# Replacements in a nanobody against a phage tail assembly chaperone

The starting design is a nanobody modelled against a phage tail assembly chaperone from Nitrosomonadaceae, or possibly one domain of it.

Target: MTQPKLKITPNPTFQGEVPIGGHGEAEPLVLQITFRHMGKKAARAWLVGMEGSERPAADTLLEIVSGVQDESGVEIPASAAVFEELMDNYPQPFADIVTAWSDFLTGARQKN

Starting nanobody: EVQLVESGGGLVQAGGSLRLSCVASGITFSLLFMAWYRQPPGNERDWVATILGRNLDYADSVKGRFTVSRDNAKNTLYLQMNSLEPEDTATYYCWDFNNRIWGQGTLVTVSS

Computed backbone of the complex, before any changes:
């Protein structure tokens, strides 16, 4: 039986399921998102650095998201256009995505 | 149409406590991704604390003295400030990362 080697450097990306809250009574849109890994110290600095930022929210999301799966399970690259469409059609996709990313980095979403 | 209104500021003696409120209106989301900032007289706006889903983070200068909490039923974000020091004198603002809006601010003055 082969013993696994310790790998301290994490994979550069990870996937997670993100519910995007809908308008009113609509059910959430659940996306499979491929996130870029970031160490927790760097992630904290990234979050703090968004104070009063004039950068478009879509460009901000591209710093942490590399891909999104469509309804067929086919991954498409993340793009500003995809995020702009989400933000046009849903009440808070920026917050939903960033919250999920932070929770995955800390392990909070994987509790029970 | 989306607005944030801070309240609860005032004059307090050093060592005292205040609780600030930030009421969100025109918003259909929970207060998932919010922050408190402050601007001391004649100075730049400084980060105080962030709430991101279940994750809370604080500036070192306030850690252990300030607590952020959220009441989604009231659309209200709170900042509990204990053991206040004259250096905490500032106008306090809440910030909504999703909508990229500031509140009007509430003035806190801590006398020695």
């Amino acid at each position: 039986m082969t013993q696994p080697k310790l790998k301290i450097t994490p994979n550069p990306t990870f996937q997670g399921e993100v519910p995007i809250g809908g308008h009113g009574e609509a059910e959430p849109l659940v996306l499979q998102i491929t996130f870029r890994h970031m160490g927790k110290k760097a992630a904290r600095a990234w979050l703090v650095g968004m104070e009063g930022s004039e950068r478009p929210a879509a460009d901000t999301l591209l710093e942490i998201v590399s891909g999104v799966q469509d309804e067929s399970g086919v991954e498409i690259p993340a793009s500003a256009a995809v995020f702009e469409e989400l933000m046009d059609n849903y009440p808070q996709p920026f917050a939903d995505i960033v919250t999920a990313w932070s929770d995955f980095l800390t392990g909070a979403r994987q509790k029970n | 149409e989306v607005q944030l209104v801070e309240s609860g500021g005032g004059l307090v003696q050093a060592g005292g406590s205040l609780r600030l409120s930030c009421v969100a209106s025109g918003i259909t989301f929970s207060l998932l991704f919010m922050a408190w900032y402050r601007q001391p007289p004649g100075n730049e706006r400084d980060w105080v604390a962030t709430i991101l889903g279940r994750n809370l983070d604080y500036a070192d200068s306030v850690k252990g003295r300030f607590t952020v909490s959220r009441d989604n039923a009231k659309n209200t974000l709170y900042l509990q400030m204990n053991s206040l020091e004259p250096e905490d004198t500032a106008t306090y603002y809440c910030w909504d990362f999703n909508n990229r809006i500031w509140g009007q601010g509430t003035l806190v003055t801590v006398s020695s």

Numbering runs sequentially along each chain, without an antibody scheme. Every structure and effect described here comes from computer prediction, not measurement.

The nanobody lies across two helical stretches of the target and their adjoining loops. Its Phe33, Leu52 and Phe97 cover a hydrophobic patch that includes target Leu47, Met50, Phe94 and Val98. Around the edge, CDR2 reaches target Arg44, Ser102 and Asp103, CDR3 hydrogen-bonds to target backbone, and framework aromatics meet target Val48 and Glu51.

Each variant is built on, and compared with, the working design, meaning the best so far. Replacements are always in the nanobody.

## R54N+F97L

Arg54 in CDR2 forms a salt bridge with target Asp103, and Phe97 in CDR3 rests against target Met50. Does R54N+F97L raise, lower or preserve binding?

Prediction: It lowers binding. No reliable pose emerges. Losing either the charge pair or the aromatic ring could be responsible.

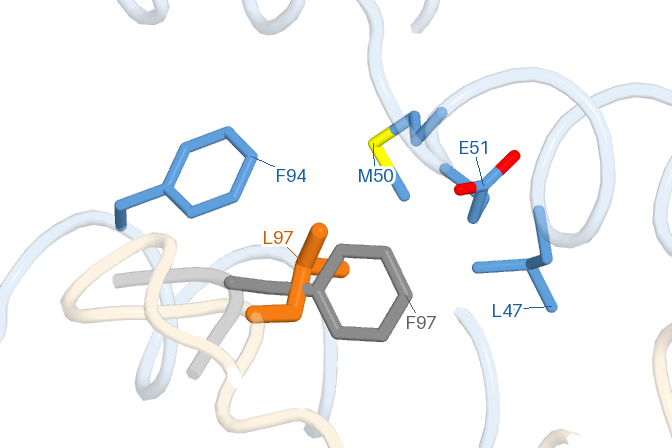
F97L near target Leu47, Met50 and Phe94, with the old side chain gray, the new one orange and target residues blue. Here and below, any dashes link polar atoms that lie close in one sampled model; the description keeps to bonds found in a majority of the models.

## F29N+R100D

Phe29 in CDR1 grazes target Gln92. Arg100 in CDR3 hydrogen-bonds to the backbone of target Ser53 and Arg55 and leans on Ala57. If you tried F29N+R100D, what would you anticipate?

Prediction: A decline, with no dependable placement. Aspartate cannot donate arginine's hydrogen bonds, though Asn29 may share the blame.

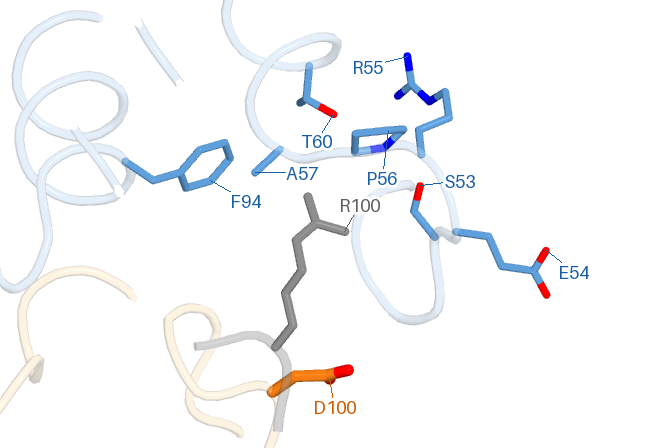
R100D near target Ser53, Arg55 and Ala57.

## L32Y+G53K

Leu32 in CDR1 sits against target Ala95, while Gly53 in CDR2 just reaches target Thr99. Is L32Y+G53K neutral for binding?

Prediction: No, it is detrimental. The pose becomes uncertain, perhaps because one or both larger side chains crowd the target helix.

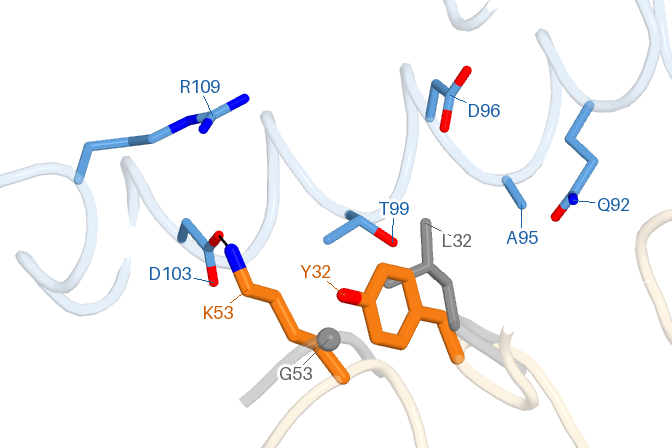
L32Y and G53K near target Ala95, Asp96 and Thr99.

## L32K+N55L

Leu32 contacts target Ala95, and Asn55 in CDR2 hydrogen-bonds to target Ser102 and Asp103. Does L32K+N55L strengthen, weaken or preserve binding?

Prediction: It roughly preserves binding. Lys32 forms a salt bridge with target Asp96, while Leu55 only brushes target Leu47 and Ser102. The new charge pair may offset the lost hydrogen bonds. The starting design remains the working design.

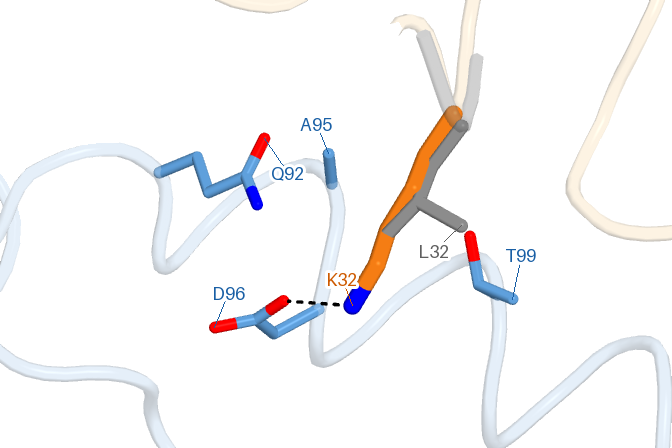
L32K near target Ala95 and Asp96.

## R54E

Arg54 pairs with target Asp103, and this replacement reverses its charge. What would you expect from R54E?

Prediction: An improvement. Glu54 has no lasting target contact, but framework Trp47 now meets target Arg44. The contacts do not readily explain the gain, although they suggest the original salt bridge is dispensable. R54E enters the working design.

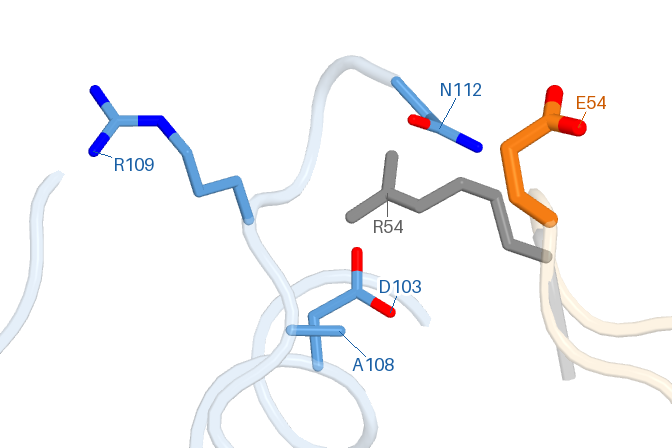
R54E near target Asp103 and Arg109.

## F29Y+N55K

Phe29 skims target Gln92, and Asn55 now hydrogen-bonds to target Asp103. Is F29Y+N55K a neutral change?

Prediction: No, it is beneficial. Tyr29 settles against target Pro91 and Gln92. Lys55 lies along target Ser102, hydrogen-bonds to it and forms a salt bridge with Asp103. Together these probably outweigh the hydrogen bond that nanobody Ser30 loses to target Gln92. Both replacements are kept.

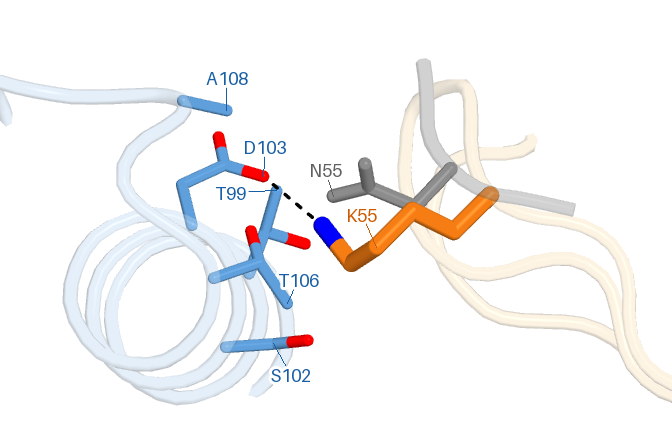
N55K near target Ser102, Asp103 and Thr106.

## D57N+F97I

Asp57 in CDR2 lies against target Arg44 in a salt bridge, and Phe97 touches target Met50. Indicate whether D57N+F97I raises, lowers or preserves binding.

Prediction: It lowers binding sharply, leaving no trustworthy pose. Asparagine lacks the negative charge and isoleucine the broad ring, and either loss could matter.

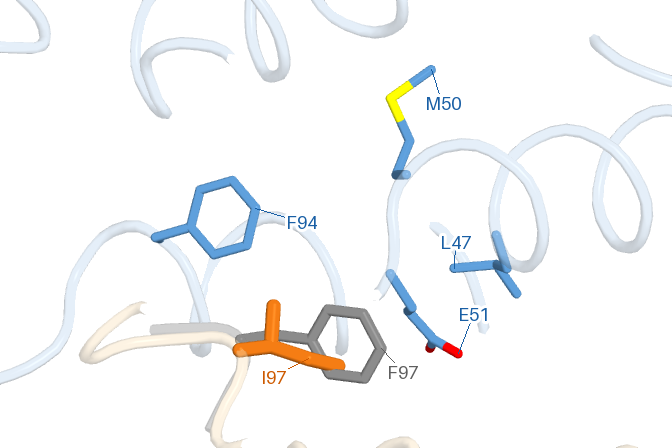
F97I near target Leu47, Met50 and Phe94.

## L52F+F97V

Leu52 in CDR2 nestles among target Leu47, Val98, Thr99 and Ser102, while Phe97 meets target Met50. If you tried L52F+F97V, how would binding respond?

Prediction: A steep decline, without a reliable pose. Both positions stay hydrophobic, so shape seems to matter at one or both.

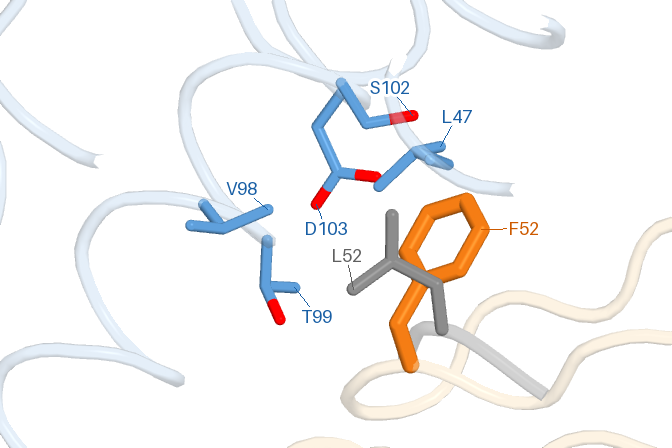
L52F near target Leu47, Val98, Thr99 and Ser102.

## Y29S+K55R

Tyr29 covers target Pro91 and Gln92, and Lys55 engages target Ser102 and Asp103. Does Y29S+K55R leave binding unchanged?

Prediction: No, it is strongly detrimental. Ser29 has no stable contact. Arg55 hydrogen-bonds to target Ser102 and Thr106 but lacks the salt bridge, and nanobody Ser30 regains its bond to target Gln92. These bonds apparently cannot make up for the missing ring, the missing charge pair, or both.

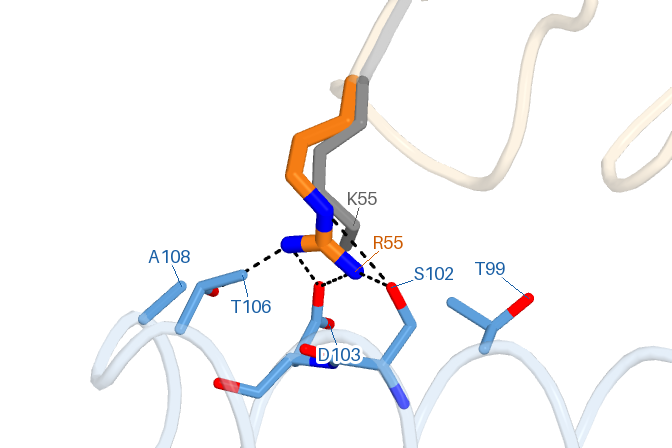
K55R near target Ser102, Asp103 and Thr106.

## N98Y

Asn98 in CDR3 hydrogen-bonds to the backbone of target Pro91 and Ala95 and fits against Gln92 and Ala95. Does N98Y raise, lower or preserve binding?

Prediction: It lowers binding greatly, and the pose is unresolved. A compact amide can approach backbone closely, where a tyrosine ring probably cannot fit or make the same bonds.

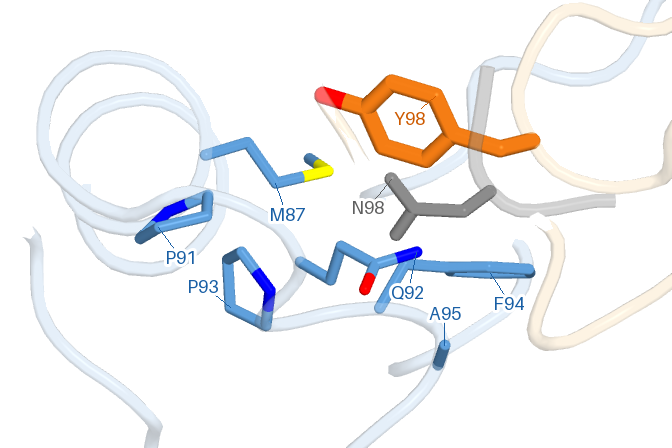
N98Y near target Pro91, Gln92 and Ala95.

## L52K

Leu52 contacts target Leu47, Val98, Thr99 and Ser102. What outcome would you anticipate for L52K?

Prediction: A large decline, with no convincing placement. Lysine probably brings an unpaired charge into a largely nonpolar site.

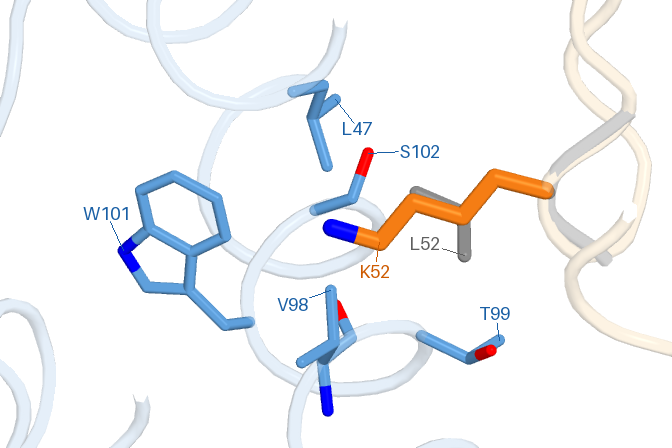
L52K, laid onto the working design's pose, near target Leu47, Val98 and Trp101.

## S30T+F33A

In CDR1, Ser30 lightly touches target Gln92, while Phe33 spans target Leu47, Met50, Phe94, Ala95 and Val98. Is S30T+F33A neutral for binding?

Prediction: No, it is beneficial. Thr30 makes a backbone hydrogen bond with target Gln92, and Ala33 touches only target Ala95. Phe97 now reaches target Leu47, and framework Arg45 forms a salt bridge with target Glu51. Against that, Leu52 loses target Ser102, Asp57 packs less against target Arg44, and framework Lys63 approaches that like charge.

Removing the ring may let the nanobody reseat, though neither replacement is tested alone. Both join the working design.

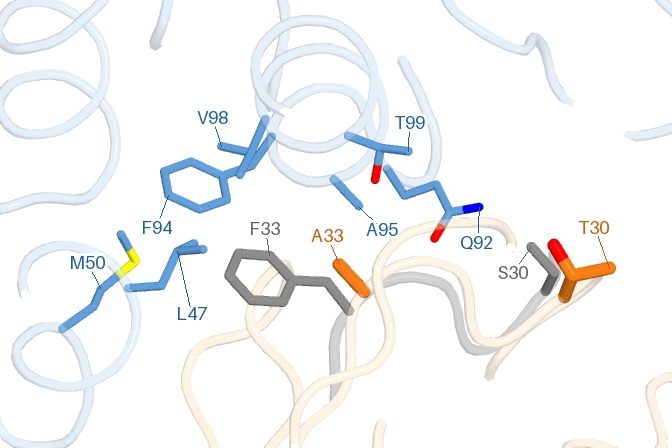
F33A and S30T near target Leu47, Met50, Gln92 and Ala95.

## T30R+L52F

Thr30 has its backbone bond with target Gln92, and Leu52 now rests on target Leu47. Does T30R+L52F strengthen, weaken or preserve binding?

Prediction: It weakens binding severely, and no credible pose results. Phe52 appears in a second losing pair, which suggests a poor fit, but Arg30 could also contribute.

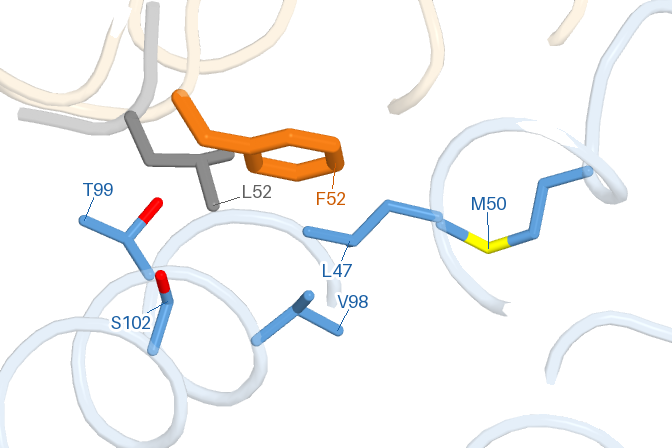
L52F near target Leu47, Met50 and Val98.

## G53K+R100F

Gly53 makes slight contact with target Thr99. Arg100 lies against target Met50 and Ala57 and hydrogen-bonds to the target's Arg55 backbone. What would you expect from G53K+R100F?

Prediction: A large decline, with the placement in doubt. Phenylalanine cannot supply that hydrogen bond, and lysine may need more room than glycine leaves.

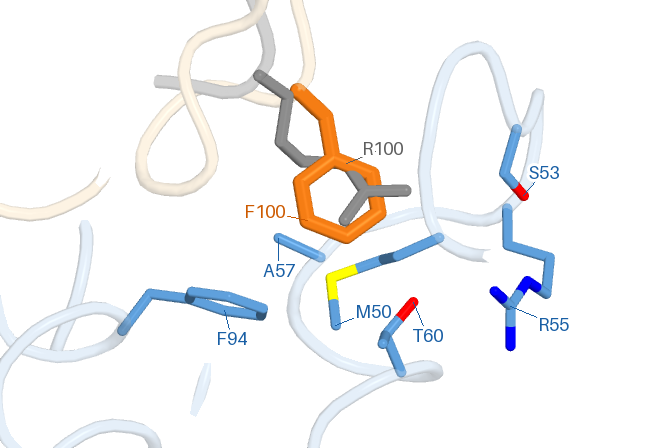
R100F near target Met50, Arg55 and Ala57.

## F97R+R100N

Phe97 now touches target Leu47, Met50 and Phe94, while Arg100 reaches target Met50, Arg55 and Ala57. Is F97R+R100N a neutral change?

Prediction: No, it is highly detrimental and yields no dependable pose. Arg97 would put charge on the hydrophobic patch, and Asn100 may be too short to reach the target loop.

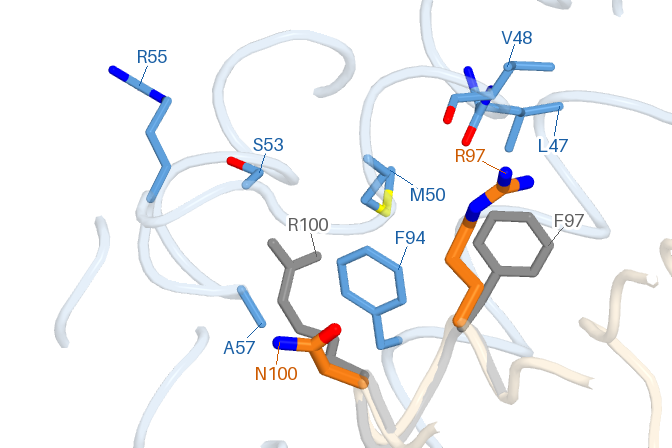
F97R and R100N, laid onto the working design's pose, near target Leu47, Met50, Arg55 and Phe94.

## F97V

Phe97 bridges target Leu47, Met50 and Phe94. Indicate whether F97V alone raises, lowers or preserves binding.

Prediction: It lowers binding sharply. Val97 retains only target Phe94, and Arg100 loses target Met50, although Lys63 moves away from target Arg44. Valine seems too small to cover the patch. This is consistent with the declines in every paired variant that removes Phe97.

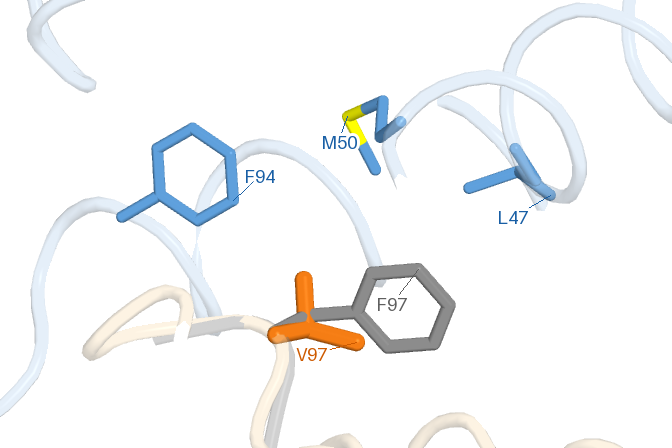
F97V near target Leu47, Met50 and Phe94.

## A33V

Ala33 touches target Ala95. If you tried A33V, what would you anticipate?

Prediction: A large decline. Val33 still touches target Ala95, and Leu52 and Asp57 recover their packing on target Ser102 and Arg44. However, Asn98 loses its bond to the target's Pro91 backbone, Lys55 leaves target Thr106, and CDR3 Trp95 leaves target Glu51. A side chain larger than alanine may hinder the seating reached with S30T+F33A.

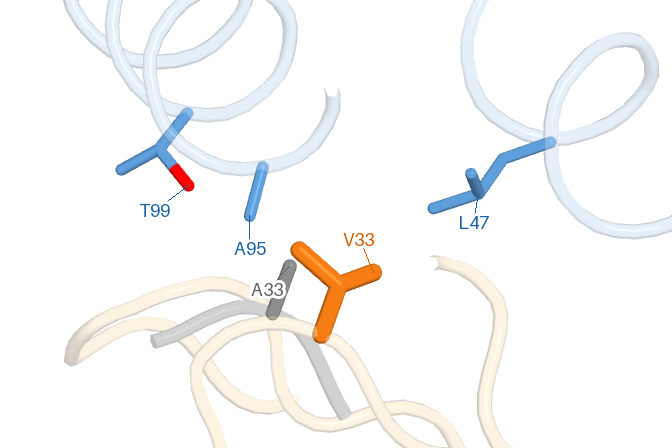
A33V near target Leu47, Ala95 and Thr99.

## The final design

The best design overall carries F29Y+S30T+F33A+R54E+N55K. It is predicted to bind far better than the start, with moderate confidence in the modelled interface.

Final nanobody: EVQLVESGGGLVQAGGSLRLSCVASGITYTLLAMAWYRQPPGNERDWVATILGEKLDYADSVKGRFTVSRDNAKNTLYLQMNSLEPEDTATYYCWDFNNRIWGQGTLVTVSS

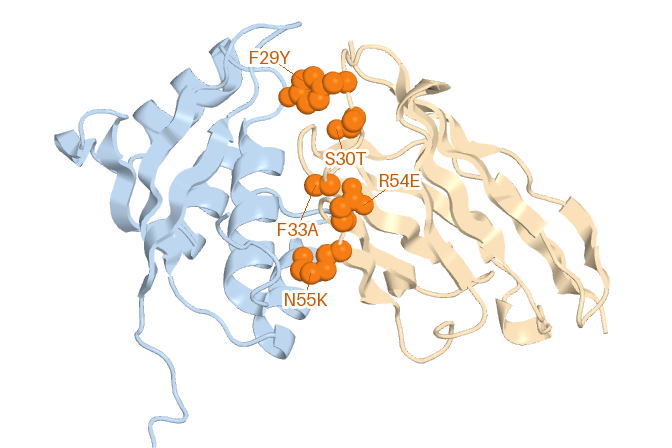
The final complex, with the target pale blue, the nanobody pale orange and side chains that differ from the start as orange spheres.

## What this target wants from a binder

The predictions favor an aromatic Phe97 on target Leu47, Met50 and Phe94, a nonpolar Leu52 against target Leu47, and a compact Asn98 bonding to the backbone around target Pro91 and Ala95. Position 33 does best as alanine, which outperforms valine directly and phenylalanine when paired with Thr30.

At the rim, they favor Tyr29 and Thr30 by target Gln92, Lys55 by target Ser102, Asp57 opposite target Arg44, and a long hydrogen-bond donor, Arg100, reaching the target's Arg55 backbone. These preferences are less certain because they come from paired replacements. Position 54 does better as glutamate than arginine, despite making no steady contact.

The predictions argue against shrinking Phe97, putting charge on the hydrophobic patch, and adding bulk at 33 or 98, and probably at 52 or 53. They also caution that extra contacts need not help, since removing a salt bridge or a large ring can accompany better predicted binding.